Target, a SnoaL-like domain-containing protein from Bacteroidota: MASLYSNPAEFKDPAFGLEAVPQTREEIAAKYQEMGEMFPDIKDEVVNVYPSGANHVVVEFVSSGSAPDGTKWSLPICTIFTVENGLITKDYTYYNNTPEE
Binder, the starting parent sequence: QTFREAIKELFKEVRENPEEFKKKFKTKKDIYRELVRLRKKFGLPGYSRVSVILTNPIFKLLRSQ

Predicted complex (target, then binder):
């Protein structure tokens, strides 16, 4: 997964605040590893893919899994990827963390 | 004890003591801040999508009490 990225790549995630944060491939790999360890059943289901020009792809997907007590969670996510020379250079992710009814 | 095990225990404690945790966790920000603190205690990055993901189930659990 981390090998898909330039080193470094720019990340936006609501968990980090509002600004883009540079991440090395090591930091990216550690992030994905911890996510998989925390949520062994994690699944990302692609809903839509919107190519935009030569360098951008917008992906809508639903991330889902189980909390350690077995409680199910689901998070609809929109990520905007910037791709340059076959590598992801920007990974800008947006999601709503308001509780579901 | 791992962070994952600590979170499993936290869910159990919230289910068993909802009134105590309603006082502690009045908003989602309260839950998120506690998750950040707990992750740092286990040597993990506090500001993580993991903290965001876990906030919502805990908040919903408290609202269902």
């Amino acid at each position: 997964m981390a090998s898909l990225y330039s080193n470094p790549a720019e990340f936006k995630d609501p968990a980090f605040g509002l600004e883009a944060v540079p991440q090395t491939r090591e930091e990216i790999a550690a992030k994905y590893q911890e996510m998989g360890e925390m949520f062994p059943d994690i699944k990302d289901e692609v809903v839509n893919v919107y190519p935009s020009g030569a360098n951008h792809v917008v992906v809508e997907f639903v991330s889902s899994g189980s909390a350690p007590d077995g409680t199910k969670w689901s998070l609809p996510i929109c990520t905007i990827f910037t791709v340059e020379n076959g590598l992801i250079t920007k990974d800008y992710t947006y999601y709503n963390n308001t509780p579901e009814e | 004890q791992t962070f994952r095990e600590a979170i499993k225990e936290l869910f159990k404690e919230v289910r068993e003591n909802p009134e105590e945790f309603k006082k502690k966790f009045k908003t989602k920000k309260d839950i998120y801040r506690e998750l950040v603190r707990l992750r740092k205690k286990f040597g993990l990055p506090g500001y993580s999508r993991v903290s965001v993901i876990l906030t919502n189930p805990i908040f919903k659990l408290l609202r269902s009490q």

Every structure and every effect below is computed, not measured: each effect rests on how a structure prediction model rates the modelled interface.

## Mutant 1: R4L, K8Y, F11V, I53W

With R4L, K8Y, F11V and I53W together, the binder may well bind the target far less avidly, so the parent sequence stays as it is. In the parent, three of these residues lie on helix 1. R4 hydrogen-bonds to the backbone of target M38 and touches M38 and P68, K8 rests on P68, and F11 covers A67 and D69. On helix 4, I53 fits among M35, F39 and W73. The model finds no reliable placement for the mutant, so there are no new contacts to read. One possible reason is size: tryptophan is much bulkier than isoleucine in that pocket. The four mutations cannot be separated, though.

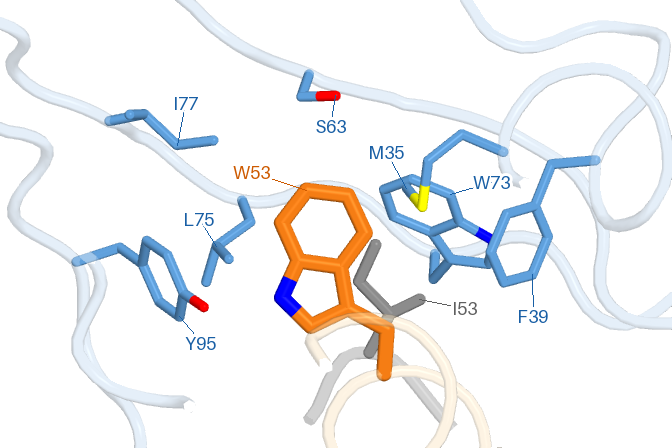
Close-up of I53W near target residues M35, F39 and W73, with the old side chain in gray, the new one in orange and the target's residues in blue. Each close-up shows one of several predicted models, with close polar atoms joined by dashes; the description keeps to bonds found in a majority of the models.

## Mutant 2: R4K

Modelling R4K suggests essentially unchanged binding to the target, and the parent sequence is kept. K4 still reaches a backbone, now that of E37 rather than M38. It keeps its contact with M38 but loses P68. Nearby, F11 picks up P68. The likely reason for the small effect is that lysine preserves both the positive charge and the long, flexible reach of arginine.

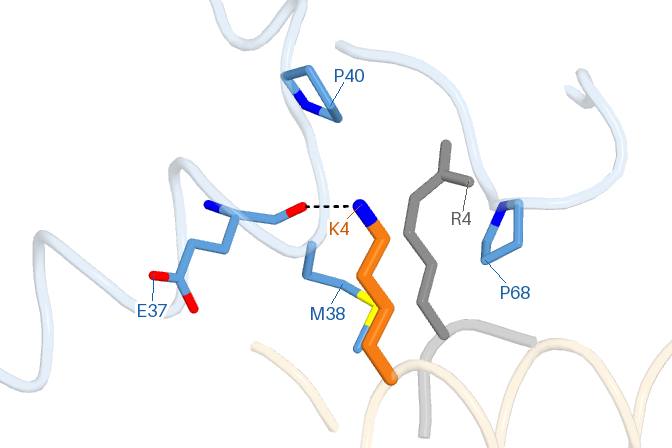
Close-up of R4K with target residues E37, M38, P40 and P68.

## Mutant 3: F11W, Y32M, L54Q, K60D

Were the binder to take on F11W, Y32M, L54Q and K60D, the expected result would be a large loss of binding. None is carried forward. In the parent, F11 covers A67 and D69, Y32 on helix 3 hydrogen-bonds to the backbone of A15, L54 sits against M38 and F39, and K60 lies along E100. The model cannot place this mutant with confidence. Some of the chemistry looks unhelpful: K60D, for example, puts a negative charge where a positive one faced the acidic E100. Which mutation matters most remains open.

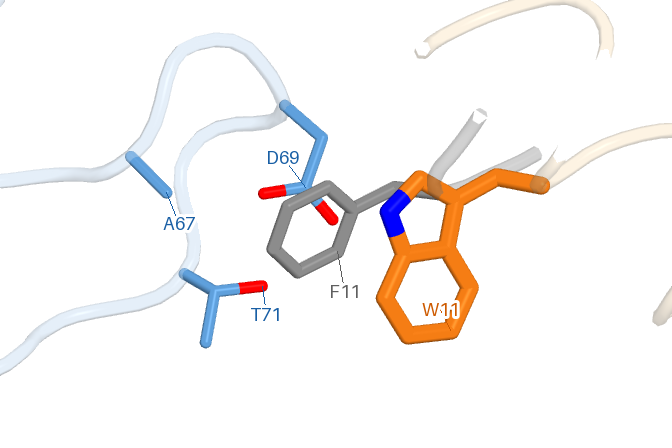
Close-up of F11W, the variant laid onto the earlier design's pose, with target residues A67, D69 and T71.

## Mutant 4: P57T

Taken on its own, P57T is predicted to favor binding, and it joins the parent sequence. Position 57 is on helix 4. The proline there only grazes T71 and W73 of the target, while T57 makes a fuller contact with T71. A plausible reading is that threonine, small and partly polar, suits a threonine neighbor better than proline does. Because this is a single mutation, the gain belongs to it alone.

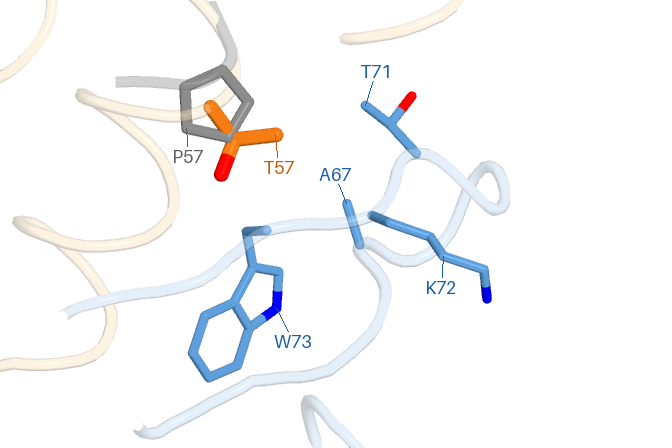
Close-up of P57T with target residues A67, T71, K72 and W73.

## Mutant 5: R4K, R39T, S48D, R49A

Under the R4K, R39T, S48D and R49A variant, interaction with the target is predicted to be strongly disfavoured, so the parent sequence is unchanged. R4K looked harmless alone, which turns attention to the others. R39 on helix 3 forms a salt bridge with E34, and T39 has no lasting contact. R49 on helix 4 pairs with D13 and lies against M35 and Y95, whereas A49 only brushes A15, M35 and Y95. S48, in the loop before helix 4, touches the target lightly before and after. The probable cause is the loss of two positive charges that faced acidic target residues, but the shares of R39T, S48D and R49A are not resolved.

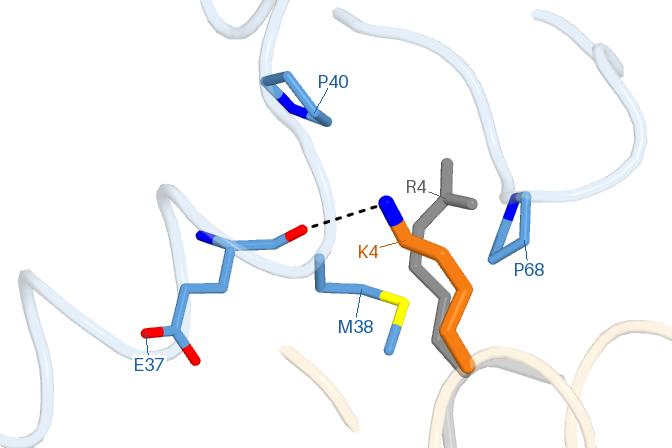
Close-up of R4K with target residues E37, M38, P40 and P68.

## Mutant 6: R4Y, K28L, S48V, R49E

With R4Y, K28L, S48V and R49E, the binder may well bind the target far less avidly. The parent sequence stands. Y4 keeps M38 and P68 but gives up the backbone hydrogen bond, L28 stays on P99 as K28 did, and V48 settles on A15. The striking change is at 49, where glutamate now sits beside D13 in place of the arginine that paired with it. Two negative charges side by side should repel, which probably contributes to the loss, although three other mutations came along.

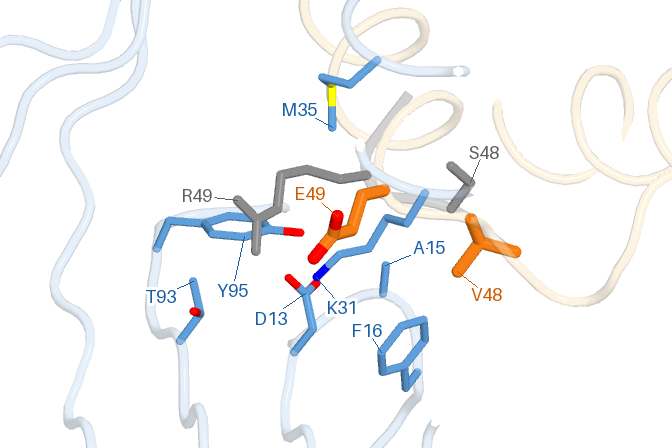
Close-up of R49E and S48V with target residues D13, A15, F16, K31, M35, T93 and Y95.

## Mutant 7: R4N, V50L

Modelling R4N with V50L suggests much the same binding to the target, and neither mutation is adopted. N4 holds on to M38 but loses P68 and the backbone hydrogen bond. On helix 4, V50 touches M35 and F39, while the longer L50 also reaches E34 and M38. Elsewhere, F11 gains P68, and K60 gains a hydrogen bond to the backbone of K72. Perhaps the extra greasy surface at 50 offsets what is lost at 4, but the pair cannot show this.

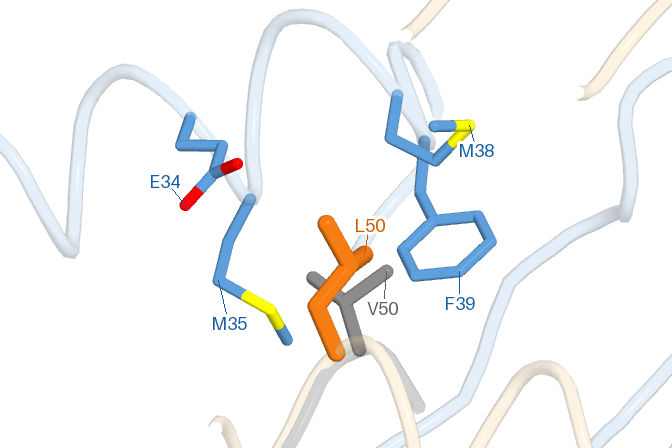
Close-up of V50L with target residues E34, M35, M38 and F39.

## Mutant 8: L61K

Were the binder to take on L61K, the expected result would be no real change in binding, so L61 remains. This residue, towards the end of helix 4, barely meets T71. K61 does more on paper, with a hydrogen bond to T71 and closer contact. Yet R15 on helix 1 loses its own hydrogen bond to T71, so the new bond may simply replace an old one.

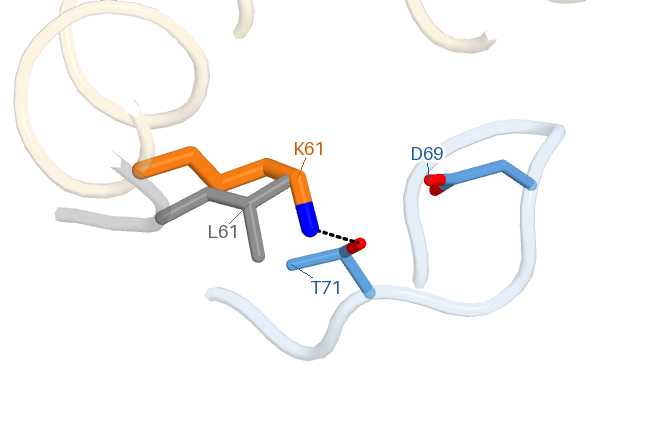
Close-up of L61K with target residues D69 and T71.

## Mutant 9: V36E, L61V

Taken together, V36E and L61V are predicted to favor binding, and both enter the parent sequence. Position 36, on helix 3, has no lasting target contact with either residue. V61 sits more firmly on T71 than L61 did. Y47 also gains contact with F16, S48 a hydrogen bond to E34, and K60 one to the backbone of K72. The smaller valine may fit better beside T71, but the two mutations are not separated, and V36E has no contact that would explain a contribution.

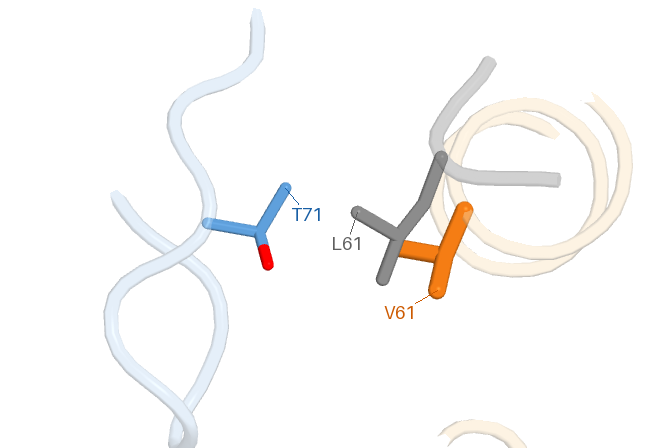
Close-up of L61V with target residue T71.

## Mutant 10: V50A, L54D

Under the V50A and L54D variant, interaction with the target is predicted to be disfavoured, and the parent sequence is retained. V50 covers E34, M35, M38 and F39, but A50 keeps only F39. L54 sits on M38 and F39, and D54 keeps only F39. New contacts from K28 to E100 and K29 to P99 evidently do not make up for this. The likely reason is lost greasy surface, with a charge added beside nonpolar M38 and F39. How the blame divides is unknown.

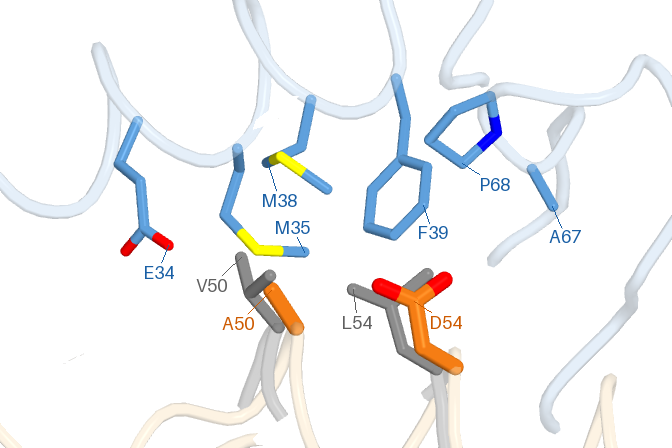
Close-up of V50A and L54D with target residues E34, M35, M38, F39, A67 and P68.

## Mutant 11: F3L, E9D, K28T, F59W

With F3L, E9D, K28T and F59W, the binder may well bind the target more avidly, and all four are carried forward. L3 stays on M38 and T28 stays on P99, while position 9 has no lasting contact either way. The clearest change is on helix 4: F59 only skims E100, whereas W59 lies against P99. Large aromatic rings often pair well with proline, so F59W is a reasonable candidate for the gain, though not a proven one. R49 also gains M35 and L44 gains E34, while S48 loses its hydrogen bond to E34.

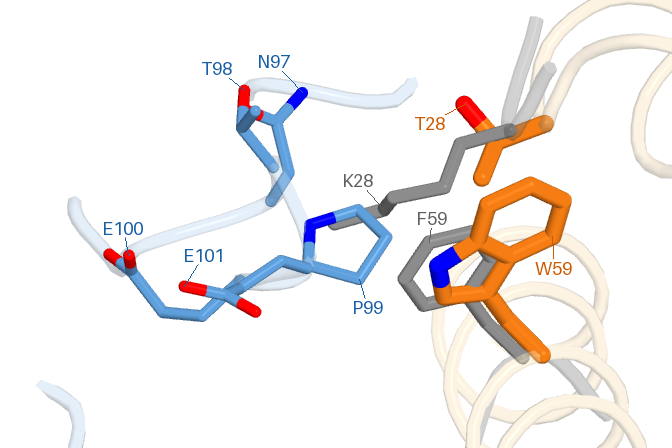
Close-up of K28T and F59W with target residues N97, T98, P99, E100 and E101.

## Mutant 12: F11E

Modelling F11E suggests much poorer binding to the target, and F11 is kept. F11 covers A67 and D69; E11 has no lasting contact, and the whole predicted pose shifts. Y32 loses its hydrogen bond to the backbone of A15, V50 loses F39, and K60 loses the backbone of K72. A negative charge is probably a poor substitute for an aromatic ring beside A67 and the acidic D69. As a single mutation, this ties the loss to position 11.

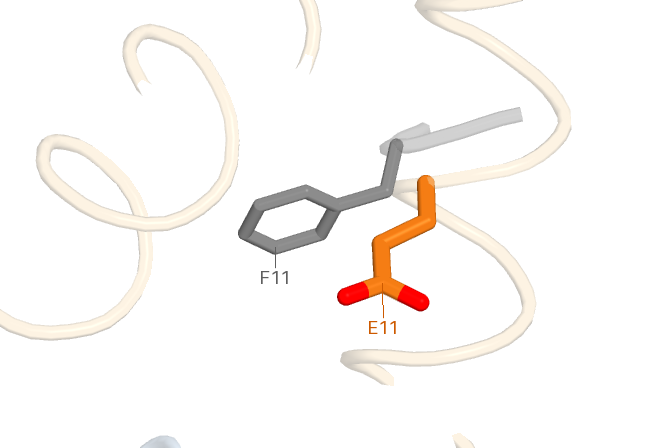
Close-up of F11E, the old binder laid onto the new pose, with no target residue close enough to be drawn.

## Mutant 13: R63Y

Were the binder to take on R63Y, the expected result would be little or no change in binding, and R63 stays. Near the end of helix 4, R63 lies against E101 and hydrogen-bonds to its backbone. Y63 has no lasting contact at all. The lost contact therefore seems to count for little, perhaps because it involves only the last residue of the target chain.

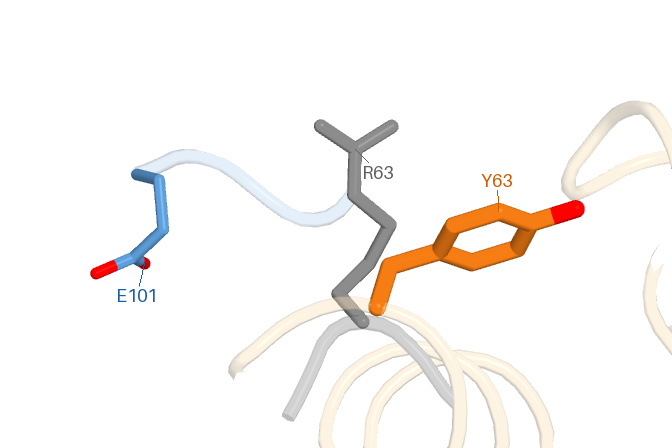
Close-up of R63Y with target residue E101.

## Mutant 14: F11N, S48W

Taken together, F11N and S48W are predicted to disfavor binding strongly, and the parent sequence stands. The model offers no trustworthy pose. F11N removes the ring over A67 and D69 and leaves a small polar group, in line with the loss seen for F11E. S48W puts a very large side chain where serine only brushes A15 and E34, so it may add to the trouble.

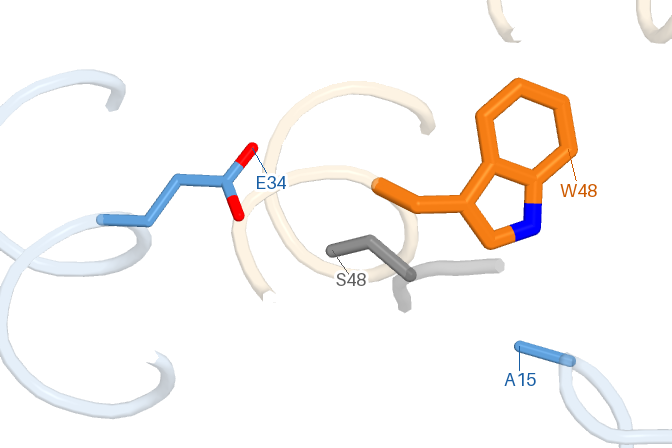
Close-up of S48W, the variant laid onto the earlier design's pose, with target residues A15 and E34.

## Mutant 15: L44F

Under the L44F variant, interaction with the target is predicted to be largely unaffected, and L44 is retained. Position 44 is in the loop after helix 3. Both leucine and phenylalanine rest on E34, so one nonpolar side chain replaces another with the same partner. V50 loses F39, apparently at little cost.

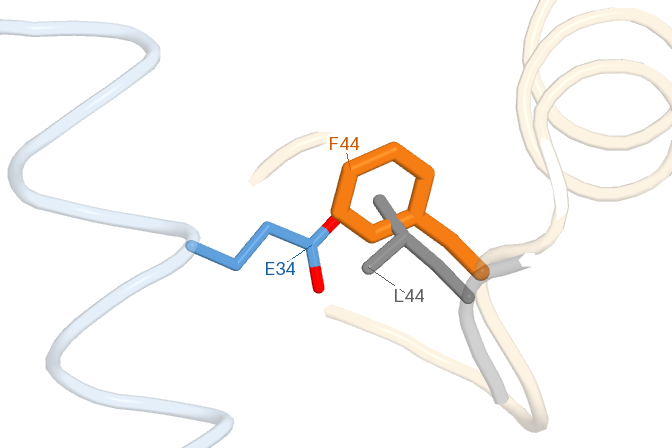
Close-up of L44F with target residue E34.

## Mutant 16: R4H, F11S, Y32E, S48A

With R4H, F11S, Y32E and S48A, the binder may well bind the target far less avidly, so none is adopted. Again there is no dependable pose. The parent's hydrogen bonds from R4 to the backbone of M38 and from Y32 to the backbone of A15 are both put at risk, as is F11's cover over A67 and D69. F11S again swaps an aromatic ring for a small polar group, a likely contributor, but the set cannot be untangled.

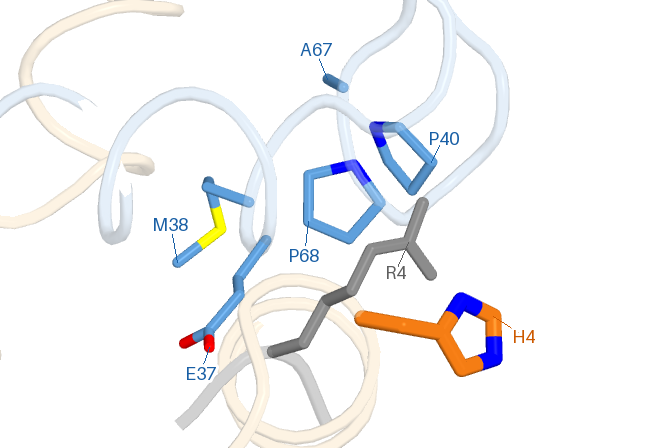
Close-up of R4H, the variant laid onto the earlier design's pose, with target residues E37, M38, P40, A67 and P68.

## The final sequence

The best design carries P57T, V36E, L61V, F3L, E9D, K28T and F59W, and is predicted to bind far better than the start.

Final binder: QTLREAIKDLFKEVRENPEEFKKKFKTTKDIYRELERLRKKFGLPGYSRVSVILTNTIWKVLRSQ

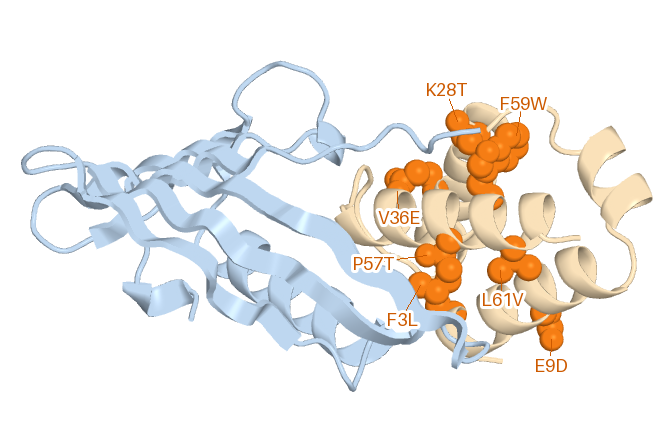
The whole final complex, with the target in pale blue, the binder in pale orange and the side chains that differ from the start as orange spheres.

## What this target wants from a binder

The predictions favor an aromatic residue at 11, over A67 and D69. F11E alone is costly, and every other replacement there fails in company. They also favor nonpolar side chains at 50 and 54, against M35, M38 and F39: leucine at 50 is tolerated alongside R4N, while V50A with L54D is worse.

Positive charge at 39 and 49, facing E34 and D13, appears valuable, though it was only ever removed alongside other changes. Avoid an acid at 49. Keeping I53 and Y32 is prudent, on similarly mixed evidence.

At 57, threonine beside T71 is the one gain traced to a single mutation. Valine at 61 and tryptophan at 59, near P99, come with gains but share them with other mutations. Positions 4, 44 and 63 look more forgiving: R4K, L44F and R63Y each change little. A new contact, then, is not a gain in itself, and a lost one is not always a cost.